The target is a PadR family transcriptional regulator from Eubacteriales, and the binder is a nanobody. The site spans a helical surface and the strands beside it.

Target sequence: MFDQAQLRKGTLEGCILKIIDREPTYGYAIATTLRDSGFADLTEGTLYPLLLRLERKGLIAAEYRAGSGGPSRKYYRLTPDGVQYLNEFTEAWQNASDTVNRILHDKEG

Starting nanobody: EVQLVESGGGLVQAGGSLRLFCAASGFTVSDYYISWLRQAPGKRREWVALIDPNGLTAYADSVKDRFTISRDNAKNTVSLQMNSLKPEDTAIYFCARHSDALGVVTMEDIAYWGQGTQVTVSS

In silico complex, binder last:
Amino acid sequence: MFDQAQLRKGTLEGCILKIIDREPTYGYAIATTLRDSGFADLTEGTLYPLLLRLERKGLIAAEYRAGSGGPSRKYYRLTPDGVQYLNEFTEAWQNASDTVNRILHDKEG
Amino acid sequence: EVQLVESGGGLVQAGGSLRLFCAASGFTVSDYYISWLRQAPGKRREWVALIDPNGLTAYADSVKDRFTISRDNAKNTVSLQMNSLKPEDTAIYFCARHSDALGVVTMEDIAYWGQGTQVTVSS
């Protein structure tokens, strides 16, 4: 049957970058936003390796901040490269989705 | 079968240096958040330093600029270089592995502890 993970593979990182673009945030908040937006079965075990990968690529940067009640939290923000990548992804996604929808739902002329 | 074994503790004079080692088995240190913590006599355990899978580090204010956490992926070890030691640094030092996948680094997030190594700093 169709493997929906294939569609997710190409788009989840872009969604993560957009969430971080709105404001610096941390992993639990990102996971919550993704689940509420429609990635309902997303796990922390899927999300945190992706965050580490985005950091290694230089698209996000992290710092540890003191949390309320003591302990440090790892906060993420976009780098300039991350902002550019997000803009390119957004345009590419719009173009790709328009193309796929045109083929799937041929306009009758 | 996750194990963490600390070594390198001992007696040192104030102003001196000491390097602690944490040998890990049963897991790859670069896949996890690893911390050093310490417990002075009669006091609660306190967090000292952390290194994450990407090598980003964080330190408690009391040890910042004096202690350096590092990782040797080939030996699967984490170390703590302690410089400018003070009598207040006297404690049992523990190496600890955090739970994966949390994004919040807390004492409650720690899944495995070593048995500890004693550091004593004389005045």

Numbering is sequential along each chain, with no antibody scheme. At the start, the nanobody's CDR2 gathers around target Tyr64, while CDR3 lies along target Pro71 to Arg73. All structures and binding outcomes here are computed predictions, not measurements. Each variant is compared with its parent, the best design so far.

## Variant 1

I'd call D52N+A101I+L102F a heavy loser for predicted binding. In the parent, binder Asp52 hydrogen-bonds to target Tyr64 and forms a salt bridge with Lys74, while binder Ala101 and Leu102 graze target Tyr48. Losing the salt bridge could matter, but the variant has no reliable pose to check.

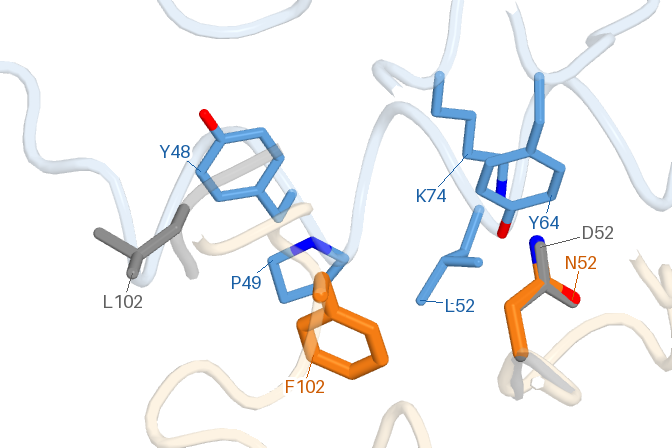
L102F and D52N laid onto the parent's pose, with old side chains gray, new ones orange, and target residues including Tyr48, Tyr64 and Lys74 blue. Here and below, any dashes link polar atoms that lie close in one sampled model; a bond that most other predictions lack is treated as absent in the text.

## Variant 2

Per the model, binding after N54A+A101R moves upward, and both mutations carry forward. Binder Ala54 gives up hydrogen bonds to target Leu52, Glu55 and Arg56 but still rests against Glu55. Binder Arg101 packs against target Tyr48 and makes a backbone hydrogen bond to Glu44, while binder Asp31 and Pro53 also gain contacts. Either mutation could be responsible.

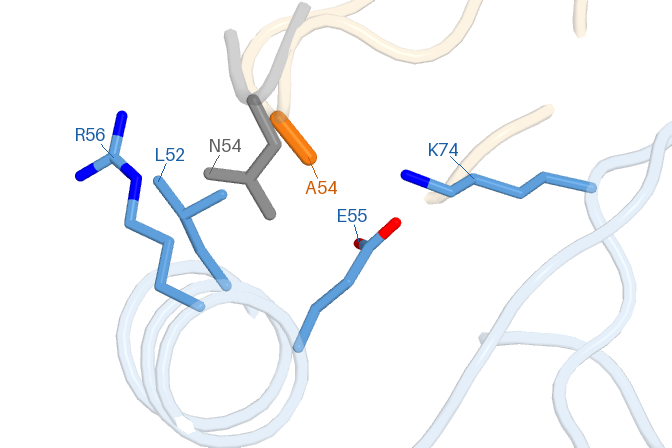
N54A beside target Leu52, Glu55, Arg56 and Lys74.

## Variant 3

The D31W+V105S+T106Q variant is one to drop, with far worse predicted binding. The parent's Asp31 makes a backbone hydrogen bond to target Tyr48, its Val105 sits against target Tyr64, Pro71 and Ser72, and its Thr106 is peripheral. Serine may be too small and polar to replace that valine, though no dependable pose emerges.

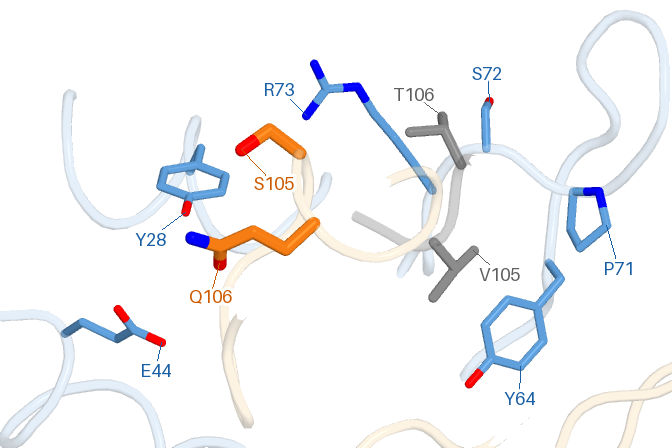
V105S and T106Q laid onto the parent's pose, near target Tyr64, Pro71, Ser72 and Arg73.

## Variant 4

The D100W variant is predicted to bind worse. Binder Asp100 lies near the like-charged target Glu44, but it also packs and hydrogen-bonds with target Tyr28. Tryptophan only brushes target Gly45, and binder Asp31, Pro53 and Arg101 lose contacts with target Tyr48. I suspect the bulky ring shifts the nanobody.

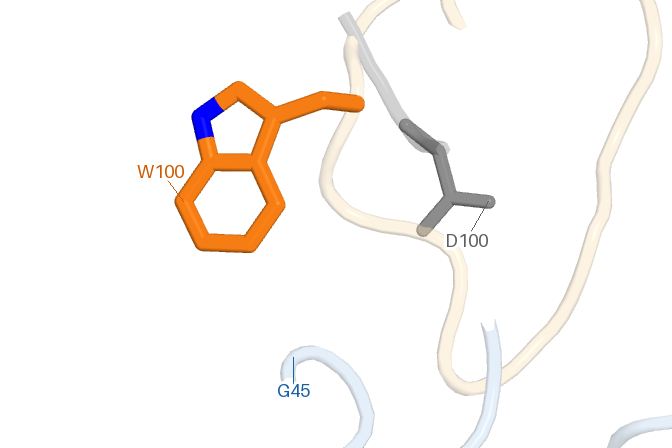
D100W near target Gly45, with the parent laid onto the new pose.

## Variant 5

I'd call Y33F a winner for predicted binding, and it carries forward. This CDR1 ring lies against target Tyr64 and Lys74 before and after, so the contacts don't explain the gain. Possibly the hydroxyl is costly to bury.

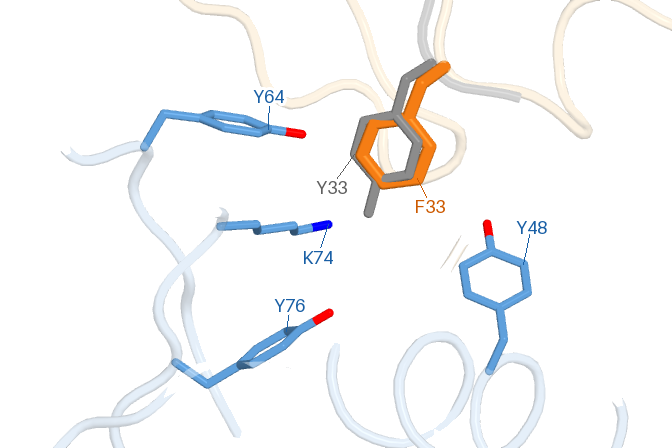
Y33F among target Tyr48, Tyr64, Lys74 and Tyr76.

## Variant 6

Modelled binding after S99A moves neither up nor down, so the parent stays. Neither serine nor alanine at this CDR3 position makes a lasting contact with the target.

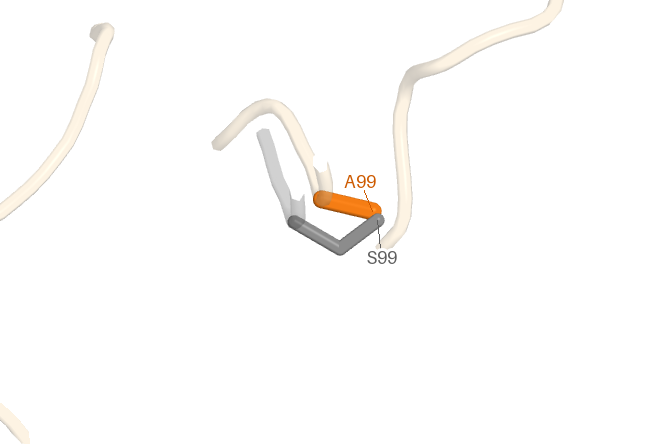
S99A, with no target residue close enough to draw.

## Variant 7

The A54N+R101P+D109H variant is a drop, as it is expected to bind worse. Binder Asn54 regains hydrogen bonds to target Glu55 and Arg56. Binder Pro101 still meets target Tyr48 but loses the backbone bond to Glu44, as fits a residue with no amide hydrogen. Binder position 109 stays off the interface, and binder Phe33 leaves target Lys74. The restored bonds apparently fail to compensate.

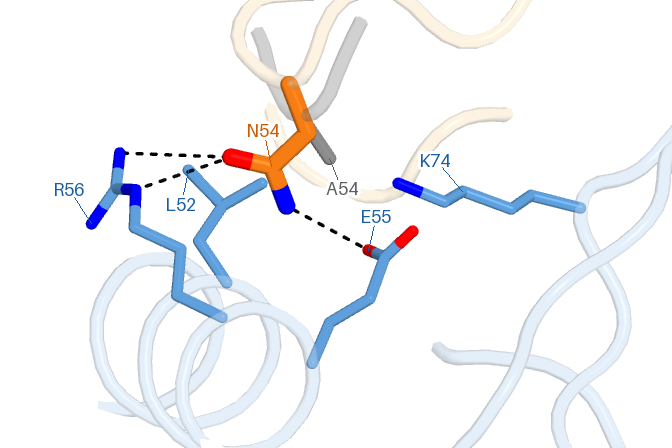
A54N beside target Leu52, Glu55, Arg56 and Lys74.

## Variant 8

The S99A+T106G variant is predicted to bind about as well as the parent and is not kept. Binder position 99 still has no steady partner, and position 106 goes from packing against target Ser72 to skimming Pro71 and Ser72. The threonine seems dispensable.

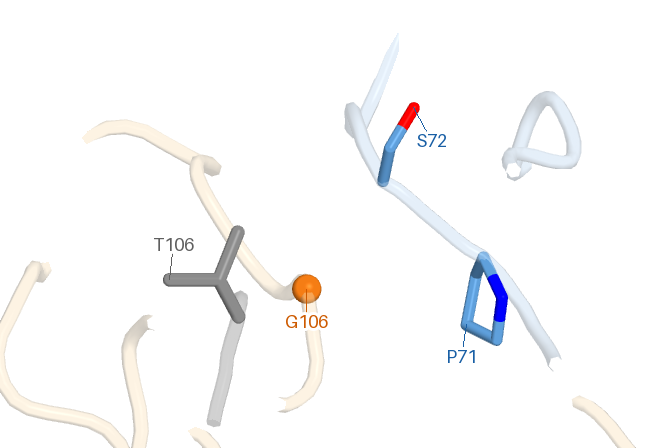
T106G beside target Pro71 and Ser72.

## Variant 9

I'd call L56W+G103D a loser by a wide margin in predicted binding. The parent's Leu56 lies on target Ala62 and Tyr64, and its Gly103 pairs backbone to backbone with target Lys74. Either larger side chain might crowd these strands, but the variant cannot be placed reliably.

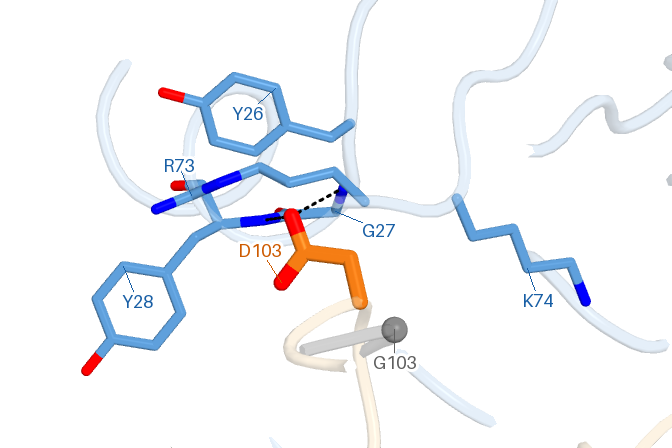
G103D near target Tyr26, Tyr28, Arg73 and Lys74.

## Variant 10

Per the model, binding after R101A+M107R falls steeply. Binder Ala101 loses the packing against target Tyr48 and the backbone bond to Glu44, and binder Val105 no longer packs against target Ser72. Binder position 107 has no steady contact either way, though an indirect effect remains possible.

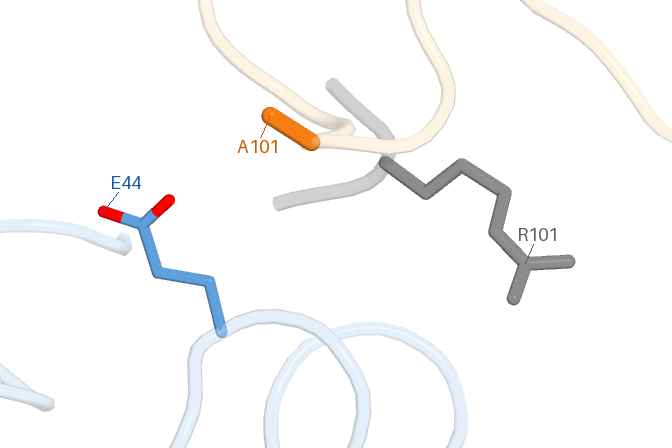
R101A near target Glu44, with the parent laid onto the new pose.

## Variant 11

The P53K+R101N+L102W variant is one to discard, with weaker predicted binding. Binder Lys53 loses proline's packing against target Tyr48 and Leu52, and binder Asn101 disengages. The parent's Leu102 nestles among target Gly27, Glu44, Leu47 and Tyr48, whereas tryptophan lies on Tyr48 and Pro49, perhaps too large for that niche. Binder Phe33 also loses its packing.

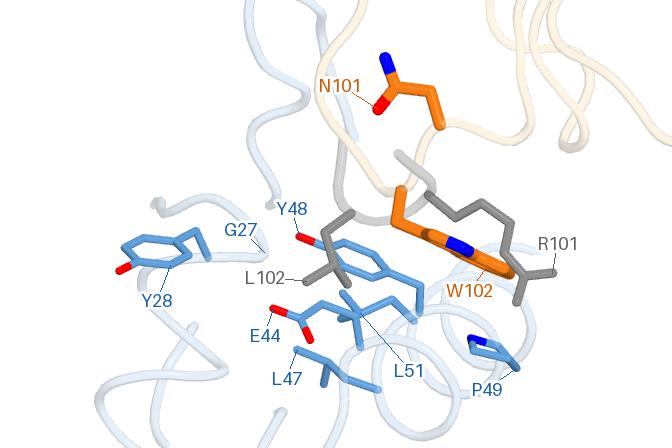
L102W and R101N near target Gly27, Glu44, Leu47, Tyr48 and Pro49.

## Variant 12

The D52A+L102H+G103W variant is predicted to bind far worse. It removes the carboxylate that pairs with target Lys74, makes a well-packed leucine polar, and adds a large ring where CDR3 meets the target backbone. Without a trustworthy pose, I can't apportion the damage.

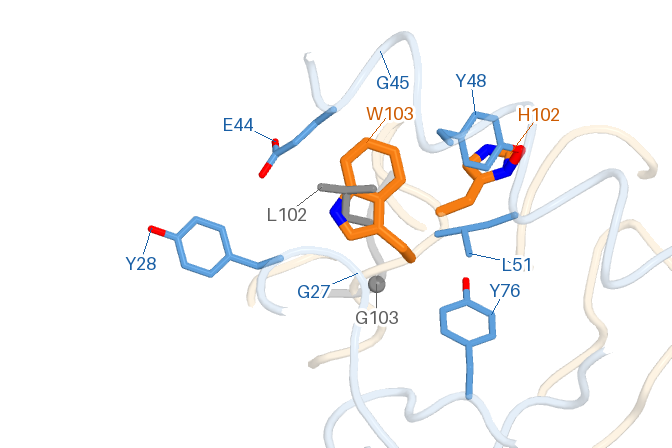
G103W and L102H near target Gly27, Tyr28, Glu44 and Tyr48.

## Variant 13

I'd call A54S+R101L a loser for predicted binding. Binder Ser54 trades packing on target Glu55 for hydrogen bonds to Glu55 and Lys74. Binder Leu101 keeps target Tyr48 but loses the bond to Glu44, and binder Val105 loses packing against target Tyr64 and Ser72. Again, polar gains in CDR2 seem not to offset losses in CDR3.

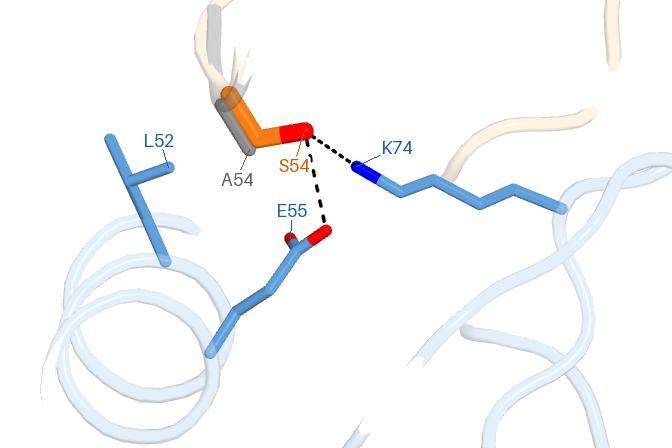
A54S beside target Leu52, Glu55 and Lys74.

## Variant 14

Modelled binding after H98Y+D100G+T106G moves upward, and all three carry forward. Binder Gly100 removes a negative charge near target Glu44, position 98 has no steady contact before or after, and Gly106 only skims target Pro71 and Ser72. Binder Leu102 gains backbone hydrogen bonds with target Gly27 and Tyr28, and binder Val104 reaches target Tyr26. Glycine at 100 may relieve repulsion without tryptophan's bulk and let the loop settle, but no variant isolates it.

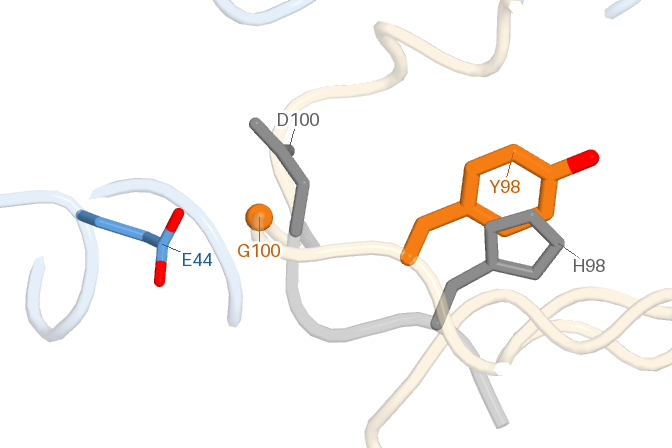
D100G and H98Y with target Glu44.

## Variant 15

The D31G+L50G+A58P variant is a drop, with much weaker predicted binding. Binder Gly31 loses a glancing contact with target Tyr48. Binder Gly50 loses target Tyr64, which binder Pro58 still touches. Farther off, binder Phe33 leaves target Lys74 and binder Arg101 loses its bonds to target Glu44, suggesting that the whole interface shifts.

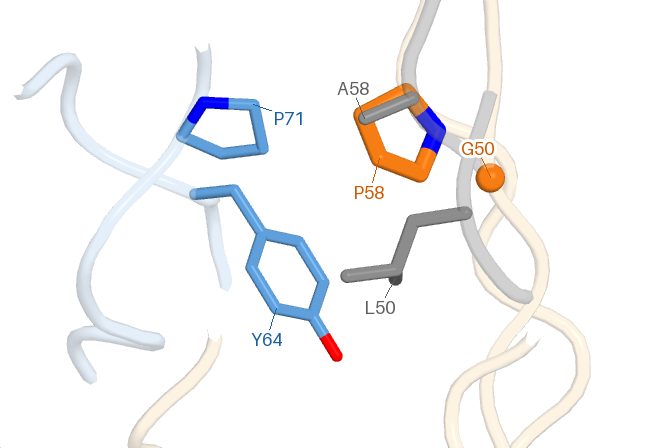
A58P and L50G beside target Tyr64 and Pro71.

## Variant 16

The R101A variant is predicted to bind worse. Alanine keeps the backbone bond to target Glu44 and the contact with Tyr48, but loses the salt bridge and packing that arginine makes with Glu44 in this parent. This single mutation points to the side chain itself contributing.

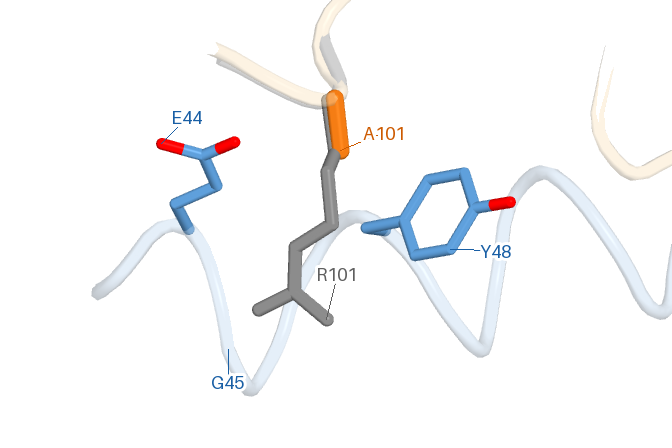
R101A beside target Glu44, Gly45 and Tyr48.

## What the target wants

The best design is variant 14, which carries Y33F+N54A+H98Y+D100G+A101R+T106G. It is predicted to bind far better than the start, with a confidently modelled interface.

Final nanobody: EVQLVESGGGLVQAGGSLRLFCAASGFTVSDYFISWLRQAPGKRREWVALIDPAGLTAYADSVKDRFTISRDNAKNTVSLQMNSLKPEDTAIYFCARYSGRLGVVGMEDIAYWGQGTQVTVSS

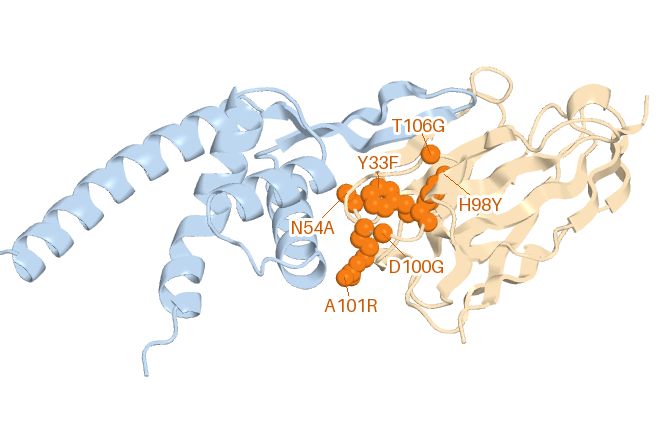
The final complex, with the target pale blue, the binder pale orange and side chains that differ from the start as orange spheres.

The predictions favor a hydrophobic collar around target Tyr64, made of binder Phe33, Leu50, Leu56, Ala58 and Val105, with binder Asp52 bonding to target Tyr64 and Lys74. On the helices, they favor binder Arg101 against target Glu44, and compact nonpolar side chains, binder Pro53 and Leu102, against target Tyr48. CDR3 also holds on through backbone hydrogen bonds at positions 102, 103 and 105, and small residues appear to suit binder positions 54, 100 and 103.

Phe33 and Arg101 have support from single mutations, while the other preferences rest mostly on contacts and combined changes. The predictions argue against bulky rings at binder positions 100, 102 and 103, against thinning the collar, and against giving up the charge of binder Asp52 or Arg101.